Design review of an antibody Fv against a Nonomuraea DUF4286 family protein

The starting design is an antibody Fv that sits across a largely helical patch of its target, a DUF4286 family protein from Nonomuraea.

Target: MTKRPGVMVAMFDIPDSLDEEFNTWYEEEHIPEKIGRVPGFLSARRYKALDGRPNYLCIYELEDVSVVDNPDYQQNYRNGTVTTERMKAKAKTFYRNVYVQIHEAANGLPLPE

Starting design: VH: EVQLVQSGAEVKKPGESLKISCKGSGYTFTDDWMHWVRQAPGQRLEWMGSIFVYSGDPAYNQKFKDRFVFSLDTSVSTAYLQISSLKAEDTAVYYCARNDGVALDYWGQGTTVTVSS VL: DIQMTQSPSSVSASVGDRVTITCSASQGINKYLNWYQQKPGKAPKLLIYHASRLESGVPSRFSGSGSGTDFTLTISSLQPEDFATYYCQYFLPERATFGGGTKLEIK

Predicted starting complex, target first:
């Protein structure tokens, strides 16, 4: 059977005054709702924009892009906590999409340690 | 302590305009939404709309999209409701209320507007 | 548009009574339902948010329950200061609808 590895990308435009609260929520609640609880979410990497908006990016590595059809993921996505609803309400924009990997370049780029 | 202080009562004639202010203090004004709620004498609460202070983007109840304008002056932590072409049915108490993302947790004291000939 | 229907429109009760107020949505609204108390000449006060969460400083005799379309506010033992009008509200940051209100009067 052929796996379809990919990523889930989430981006938020968050007021700078909320950075600490947003980062705490993301790292202590939002990521753990997926990593370790929904099979097939392999990792999460968070990034802050050097300039411009959206200012936050999270990339989840997926074993197979079909993990977004998982009932546990769908339940978590639909039934967010009060804190999740607060964070989403305070974002100017929120973007989410799932991408299947279509190419990989071996030995093309050094990876950070 | 979070406080919302509104401008004083207004007595107006039909066809005039007015602008109600709502000054927030005790919190970061640009982190939250501001809502406007109307209550005609003896009537239910009526949601007019909201504005996300960070973006300045308003969302209006469709009933109020024509003569009612929300605006902001973030330099003085103040939201405004402007009503043009006043009608007798605009007679009401107008409230501002802060939205913490899930509820209207703090309210202004209300501004009584009376429109009569 | 989502419509919110409160029942009853008014209720007479005595101090110490248990009072139940209901609120129904025309469509499913998950737990996006708040309750407010309003006394004459005063701004509303938040009591319950997210259907069942008690706002800080609100007495524990107030409780909320429900999800989807049917919601209940309960006052377990009515106090003199509880005579007021109560509103339910479907709530999103960009869209909200109040119920018609329930006036709670002294018997």
């Amino acid at each position: 059977m052929t796996k379809r590895p990919g990523v889930m990308v989430a981006m938020f435009d968050i007021p700078d005054s909320l950075d600490e609260e947003f980062n705490t929520w993301y790292e202590e609640e939002h990521i753990p709702e997926k990593i370790g609880r929904v099979p097939g979410f392999l990792s999460a990497r968070r990034y802050k924009a050097l300039d411009g908006r959206p200012n936050y990016l999270c990339i989840y590595e997926l074993e197979d892009v079909s993990v977004v059809d998982n009932p546990d993921y769908q339940q978590n996505y639909r039934n967010g906590t009060v804190t999740t609803e607060r964070m989403k309400a305070k974002a100017k924009t929120f973007y989410r999409n799932v991408y299947v990997q279509i190419h990989e370049a071996a030995n093309g780029l050094p990876l950070p340690e | 302590e979070v406080q919302l202080v509104q401008s004083g009562a207004e007595v107006k004639k039909p066809g005039e305009s007015l602008k109600i202010s709502c000054k927030g203090s005790g919190y970061t004004f640009t982190d939250d939404w501001m809502h406007w709620v109307r209550q005609a004498p003896g009537q239910r609460l009526e949601w007019m709309g909201s504005i996300f202070v960070y973006s300045g983007d308003p969302a209006y109840n469709q009933k109020f999209k024509d003569r009612f304008v929300f605006s902001l002056d973030t330099s003085v932590s103040t939201a405004y409701l402007q009503i043009s072409s006043l009608k007798a049915e605009d007679t009401a108490v107008y409230y501002c209320a802060r939205n913490d993302g899930v509820a209207l947790d703090y309210w202004g004291q209300g501004t009584t507007v009376t429109v009569s000939s | 548009d989502i419509q919110m229907t409160q029942s009853p429109s008014s209720v007479s009760a005595s101090v110490g009574d248990r009072v139940t107020i209901t609120c129904s949505a025309s469509q499913g609204i998950n737990k996006y339902l708040n309750w407010y108390q309003q006394k004459p000449g005063k701004a509303p006060k938040l009591l319950i948010y997210h259907a069942s969460r008690l706002e800080s400083g609100v007495p524990s005799r107030f409780s909320g329950s429900g999800s989807g379309t049917d919601f209940t506010l309960t006052i377990s033992s009515l106090q003199p200061e509880d005579f007021a009008t109560y509103y339910c509200q479907y709530f999103l940051p960009e869209r909200a609808t109040f119920g018609g209100g329930t006036k709670l009067e002294i018997k």

All structures and binding outcomes here are computed predictions, with no experiment behind them. Numbering runs sequentially along each chain; binder residues are marked VH or VL, and unmarked residues are the target's.

VH Phe52 lies against target Lys90, Ala91 and Lys92, with VH Tyr54 alongside over Asp13, Ile14 and Pro15. VH Asp32 and VH Asp100 form salt bridges with Lys90 and Arg86 respectively, and VH Trp33 hydrogen-bonds to the Ala89 backbone. The VL side covers Val82, Glu85 and Ala89. Each mutant is made from, and compared with, the best design so far, called the baseline.

1. The first mutant combines VH T28D, VH F52D and VL Y49R. VH Thr28 grazes Ser17, VH Phe52 covers Lys90 to Lys92, and VL Tyr49 rests on Val82. Modeling suggests that the binder loses much of its affinity. No reliable pose emerges. Trading two aromatic contacts for charges probably costs packing, though the mutations cannot be judged separately.

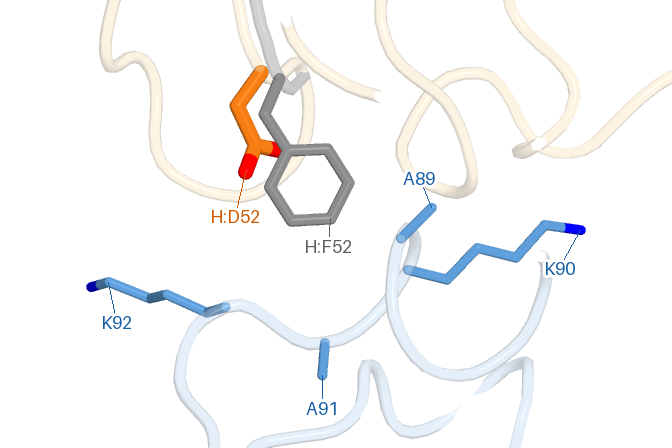
VH F52D, overlaid on the baseline pose, with the old side chain gray, the new one orange and target Ala89 to Lys92 blue. These views use one predicted model apiece and draw its polar contacts as dashes; the discussion ignores those that don't recur across predictions.

2. VH F52R replaces the ring over Lys90 to Lys92, while VL Y32F removes the hydroxyl from a tyrosine that hydrogen-bonds to Glu85. With these mutations, the binder is expected to bind far less tightly. Its placement is uncertain, but an arginine beside two lysines and a lost hydrogen bond are both plausible costs.

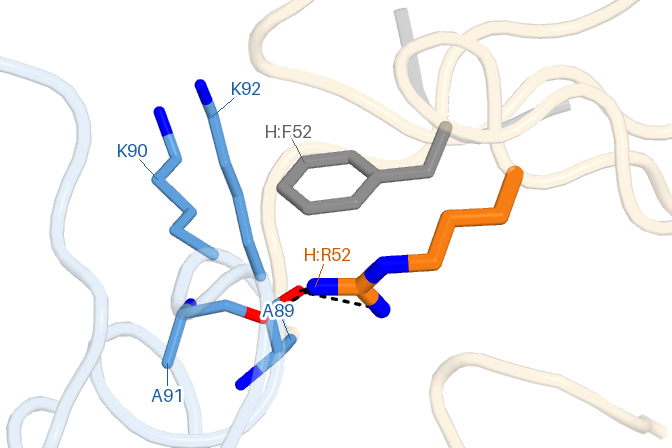
VH F52R beside target Ala89, Lys90, Ala91 and Lys92.

3. VH D100R changes the salt-bridge partner of Arg86, and VL R53L changes a contact with Val82. The pair yields a binder predicted to grip the target much less firmly than the baseline. The model settles on no convincing complex. Charge reversal is the likely problem, since it would turn attraction to Arg86 into repulsion.

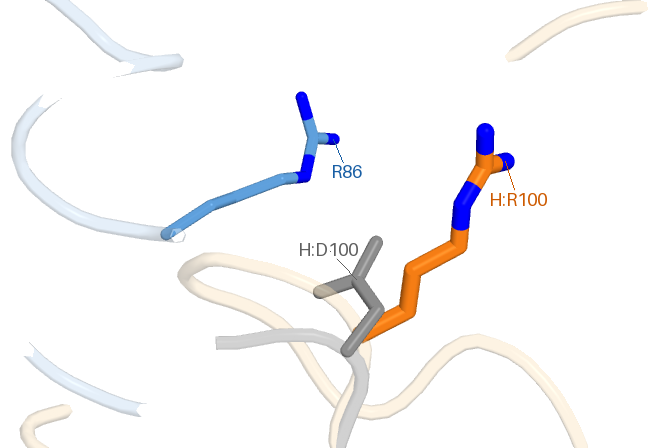
VH D100R and target Arg86, overlaid on the baseline pose.

4. VH D31N comes with VH D100W. VH Asp31 hydrogen-bonds to Ser17 and touches Leu18, while VH Asp100 pairs with Arg86. If tested, this mutant should come out far behind the baseline. Its contacts cannot be read reliably. Replacing a salt bridge with a bulky indole looks more disruptive than exchanging an acid for its amide.

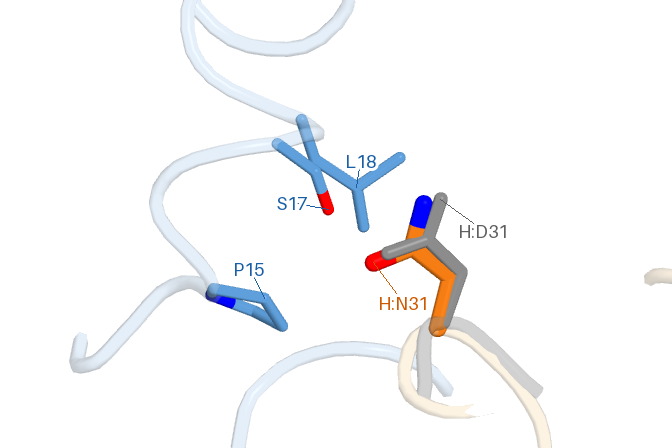
VH D31N near target Pro15, Ser17 and Leu18, overlaid on the baseline pose.

5. VH D31L alters the contact with Ser17 and Leu18, and VH G101A adds a methyl where the loop skims Glu85, Arg86 and Ala89. Following these mutations, predicted binding is sharply reduced, with no dependable pose. A leucine side chain cannot hydrogen-bond to Ser17, and alanine may crowd or strain the loop.

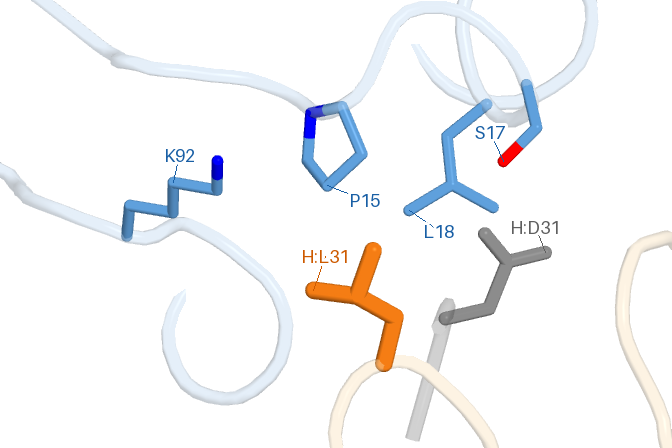
VH D31L with target Pro15, Ser17, Leu18 and Lys92.

6. VH V53P and VH V102P put prolines in two loops. VH Val53 has no lasting target contact, whereas VH Val102 lies against Val82, Glu85 and Arg86. Modeling suggests a large loss of affinity and leaves the binding mode unresolved. Proline restricts the backbone, so either mutation might distort its loop.

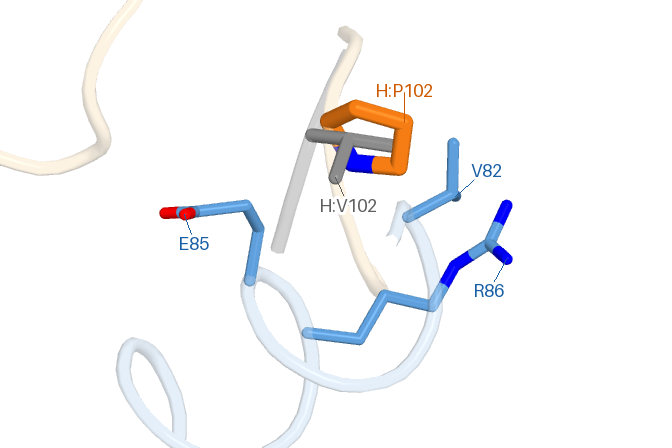
VH V102P near target Val82, Glu85 and Arg86, overlaid on the baseline pose.

7. VH T30L is paired with VL H50Y. VH Thr30 brushes Pro15, and VL His50 rests on Val82. With these mutations, the binder is expected to bind more tightly, and both enter the baseline. VL Tyr50 keeps the Val82 contact and adds a hydrogen bond to the Gly80 backbone, while VH Leu30 makes no persistent contact. The tyrosine's longer reach is a plausible explanation, although it is not tested alone.

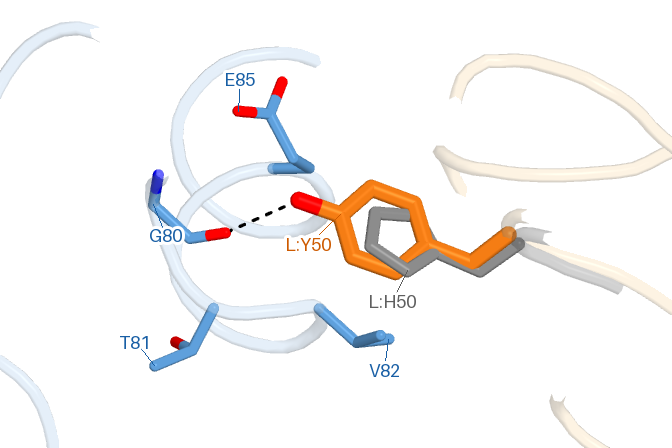
VL H50Y with target Gly80, Thr81, Val82 and Glu85.

8. VH W33L and VH F52E change the tryptophan bonded to the Ala89 backbone and the phenylalanine over Lys90 to Lys92. They yield a binder predicted to hold the target far less firmly, and it cannot be placed with confidence. Glutamate might seem suited to the nearby lysines, but any attraction apparently fails to offset the loss of two rings.

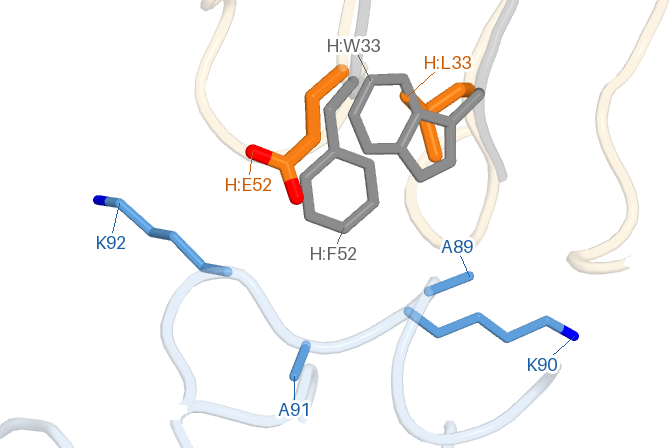
VH F52E and VH W33L by target Ala89 to Lys92, overlaid on the baseline pose.

9. VH D31N now comes with VL A96T. VH Asp31 contacts Ser17 and Leu18; VL Ala96 has no regular target partner. If tested, this mutant should come out ahead of the baseline, and both mutations carry forward. VH Asn31 keeps the Ser17 hydrogen bond and Leu18 contact and adds packing against Ser17. Nearby, VH Leu30 meets Pro15 and VH Tyr54 bonds to the Ile14 backbone. The neutral amide may help these loops settle, though VL Thr96, still without a steady contact, could act indirectly. This also points to VH D100W as the likelier liability in mutant 4.

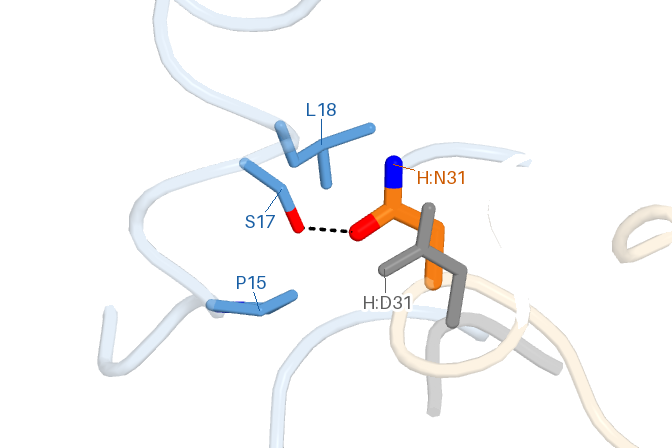
VH D31N with target Pro15, Ser17 and Leu18.

10. VH N31D and VL Y50H restore starting residues, alongside VH A103P. VH Asn31 bonds to Ser17, VL Tyr50 bonds to the Gly80 backbone, and VH Ala103 has no consistent contact. Following these mutations, computed binding is greatly reduced, and no clear pose remains. The reversions may undo earlier gains, and the proline could reshape CDR-H3.

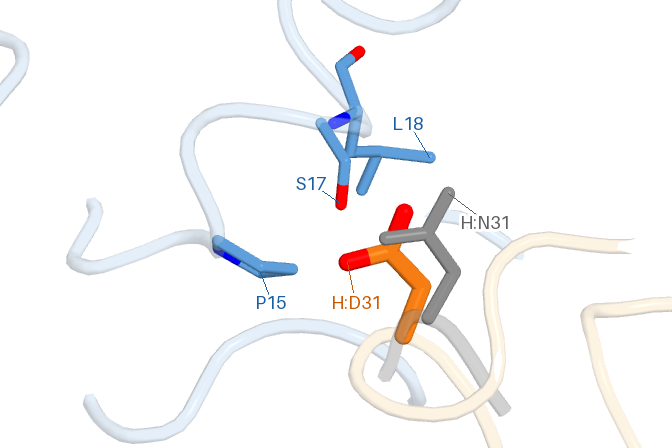
VH N31D near target Pro15, Ser17 and Leu18, overlaid on the baseline pose.

11. VH N31E is combined with VH Y54R. VH Asn31 touches Ser17 and Leu18; VH Tyr54 lies against Asp13 to Pro15 and Lys92, hydrogen-bonding to target Asp13, Arg53 and the Ile14 backbone. Modeling suggests that affinity falls steeply. The geometry is uncertain, but a flexible arginine probably cannot reproduce the tyrosine's flat surface and precisely placed hydroxyl.

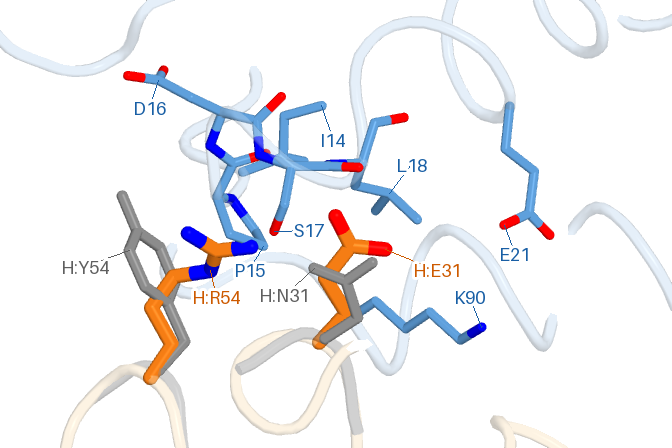
VH Y54R and VH N31E near target Ile14 to Leu18, Glu21 and Lys90, overlaid on the baseline pose.

12. VH N31D changes the residue at Ser17 and Leu18, and VL P93F changes the proline resting on Ala89. With these mutations, the binder is expected to bind much less tightly. There is no trustworthy complex to inspect. Phenylalanine may be too large for the space by Ala89, and the restored acid may add to the cost.

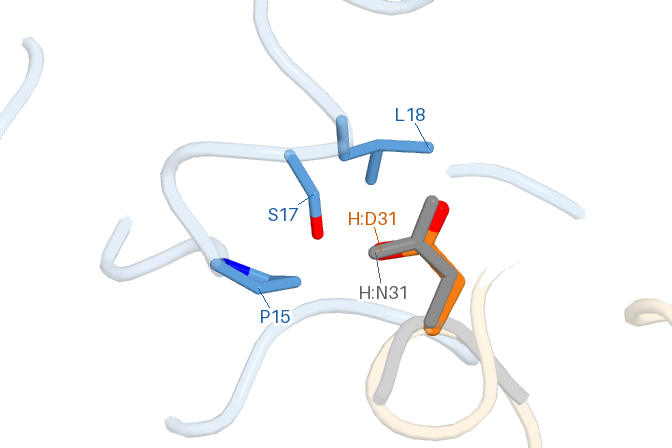
VH N31D overlaid on the baseline pose, beside target Pro15, Ser17 and Leu18.

13. VH L30T joins VH N31D and VL P93F, altering contacts with Pro15, with Ser17 and Leu18, and with Ala89, respectively. The three yield a binder whose modeled grip is far weaker than the baseline's. Its position is again undefined. Restoring the threonine evidently does not rescue the other two mutations.

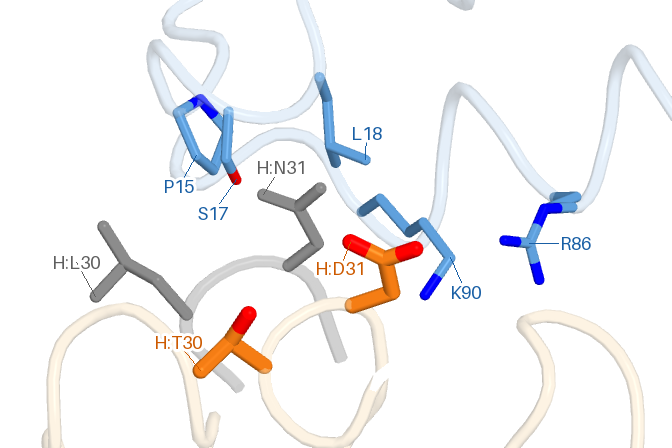
VH N31D and VH L30T with target Pro15, Ser17, Leu18, Arg86 and Lys90.

14. This mutant carries VH Y54E, VH S55W and VL Y32K. VH Tyr54 spans Asp13 to Pro15, VH Ser55 touches Lys92, and VL Tyr32 bonds to Glu85. Following these mutations, predicted binding is strongly reduced. VL Lys32 forms a salt bridge with Glu85 and VH Trp55 reaches Pro15 and Lys92, but VH Glu54 retains only Pro15. VH Phe52 also loses Ala91 and Lys92, and VH Leu30 loses Pro15. The disrupted CDR-H2 network appears to outweigh the new contacts.

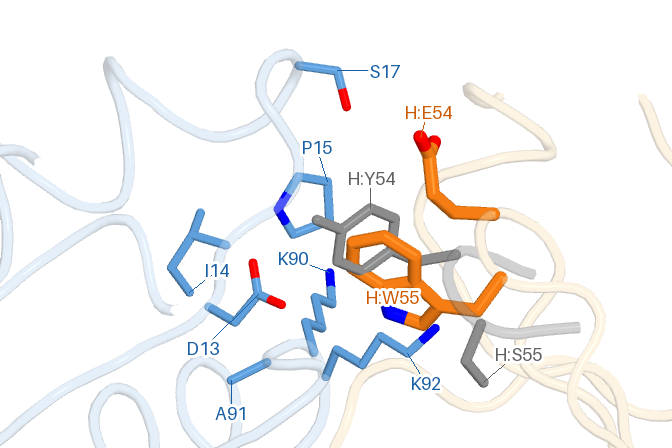
VH Y54E and VH S55W with target Asp13 to Pro15, Ser17 and Lys90 to Lys92.

15. VH F52W, VH V102P and VL K31L come together. VH Phe52 sits by Lys90 to Lys92, VH Val102 touches Val82, Glu85 and Arg86, and VL Lys31 has no stable contact. If tested, this mutant should come out far ahead, and it becomes the baseline. VH Trp52 spans Asp13, Ile14, Pro15 and Lys92 and hydrogen-bonds to the Lys90 backbone. VH Pro102 rests on Glu85 and Ala89, and VL Leu31 reaches Asn79. VH Trp33 gains contacts with Lys90 and Lys92 and a bond to the Ala91 backbone. In exchange, VH Tyr54 gives up its Asp13 bond, and VH Leu30 and VH Asn31 lose some packing. The larger indole plausibly bridges two target segments, but the gain belongs to all three mutations jointly. Since VH Pro102 is tolerated here, suspicion in mutant 6 shifts toward VH V53P.

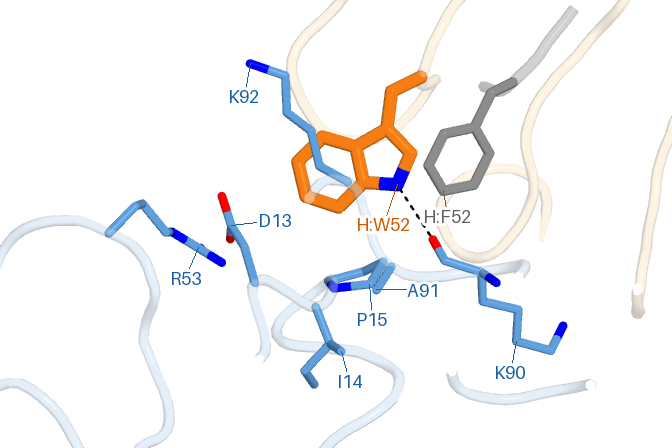
VH F52W with target Asp13 to Pro15, Arg53 and Lys90 to Lys92.

16. VH W52V, VH D57Y and VL L31H change the bridging tryptophan, an aspartate against Lys92 and the leucine on Asn79. Modeling suggests that the binder loses a great deal of affinity, and no credible pose is found. Valine has neither the indole's reach nor its hydrogen-bond donor, a likely cost, although the other mutations may contribute.

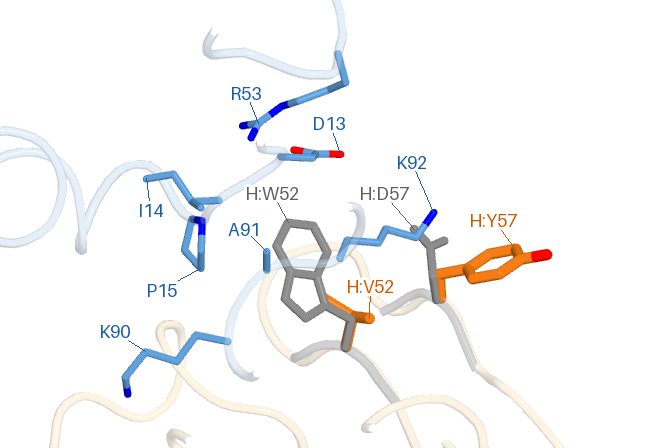
VH W52V and VH D57Y near target Asp13 to Pro15, Arg53 and Lys90 to Lys92, overlaid on the baseline pose.

17. VH N31D is paired with VL Y50W. VH Asn31 contacts Ser17 and Leu18, while VL Tyr50 by now touches Asn79 and hydrogen-bonds to Glu85 and the Gly80 backbone. With these mutations, the binder is expected to bind far less tightly. VH Asp31 keeps its contacts, and the VH backbone gains bonds to Lys90 and Arg86. VL Trp50 covers Asn79 to Val82 and Glu85 but makes neither of the tyrosine's hydrogen bonds, and VL Arg53 loses its own bond to Gly80. Broader packing seems a poor trade for those bonds, though the added VH charge may also matter.

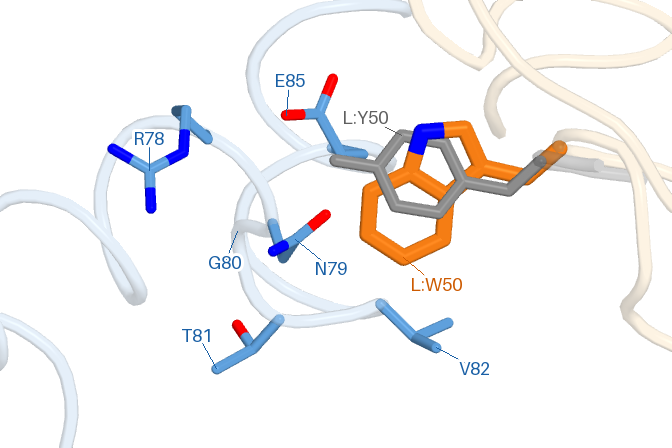
VL Y50W with target Arg78 to Val82 and Glu85.

18. VH Y54R and VL P93I replace the tyrosine that now lies on Pro15 and bonds to Asp16, and the proline against Ala89. They yield a binder predicted to grip much less firmly than the baseline. The pose changes: VH Arg54 bonds to Asn79, while VL Ile93 makes a backbone bond with Asp69 and touches Pro71 and Gln74. The move suggests that the original fit is no longer favored.

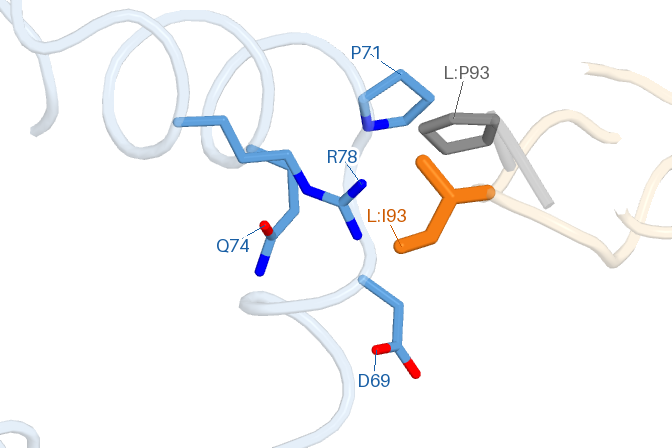
VL P93I near target Asp69, Pro71, Gln74 and Arg78, with the baseline binder overlaid on the mutant's pose.

The best design overall is mutant 15, which has a confidently modeled interface and is predicted to bind far better than the start. It carries VH T30L, D31N, F52W and V102P, and VL K31L, H50Y and A96T.

Final design: VH: EVQLVQSGAEVKKPGESLKISCKGSGYTFLNDWMHWVRQAPGQRLEWMGSIWVYSGDPAYNQKFKDRFVFSLDTSVSTAYLQISSLKAEDTAVYYCARNDGPALDYWGQGTTVTVSS VL: DIQMTQSPSSVSASVGDRVTITCSASQGINLYLNWYQQKPGKAPKLLIYYASRLESGVPSRFSGSGSGTDFTLTISSLQPEDFATYYCQYFLPERTTFGGGTKLEIK

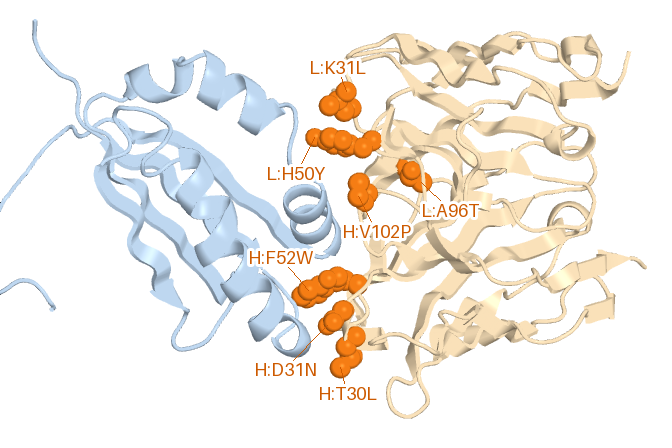
The final complex, with the target pale blue, the binder pale orange and side chains that differ from the start shown as orange spheres.

For this target, the predictions favor aromatic side chains that also hydrogen-bond, often to exposed backbone. Tryptophans at VH 33 and VH 52 engage Ala89 to Lys92, with the latter reaching across to Asp13 through Pro15, and tyrosine at VH 54 covers Pro15 and Asp16. Tyrosines at VL 32 and VL 50 both bond to Glu85, and also to Lys88 and the Gly80 backbone respectively. Acids are favored where they have a basic partner: VH Asp32 pairs with Lys90, and VH Asp100 with both Arg86 and Lys90.

Around this core, the favored design places a neutral amide at VH 31 by Ser17, compact prolines at VH 102 and VL 93 against Ala89, leucine at VL 31 on Asn79, and arginine at VL 53 by Gly80 and Val82. Because every mutant combines mutations, these single-position preferences remain inferences. With that limit, the predictions argue against charged or small replacements for the central aromatics, removing the acid at VH 100, restoring an acid at VH 31, larger side chains at VL 93, and trading the hydrogen bonds of VL Tyr50 for more bulk.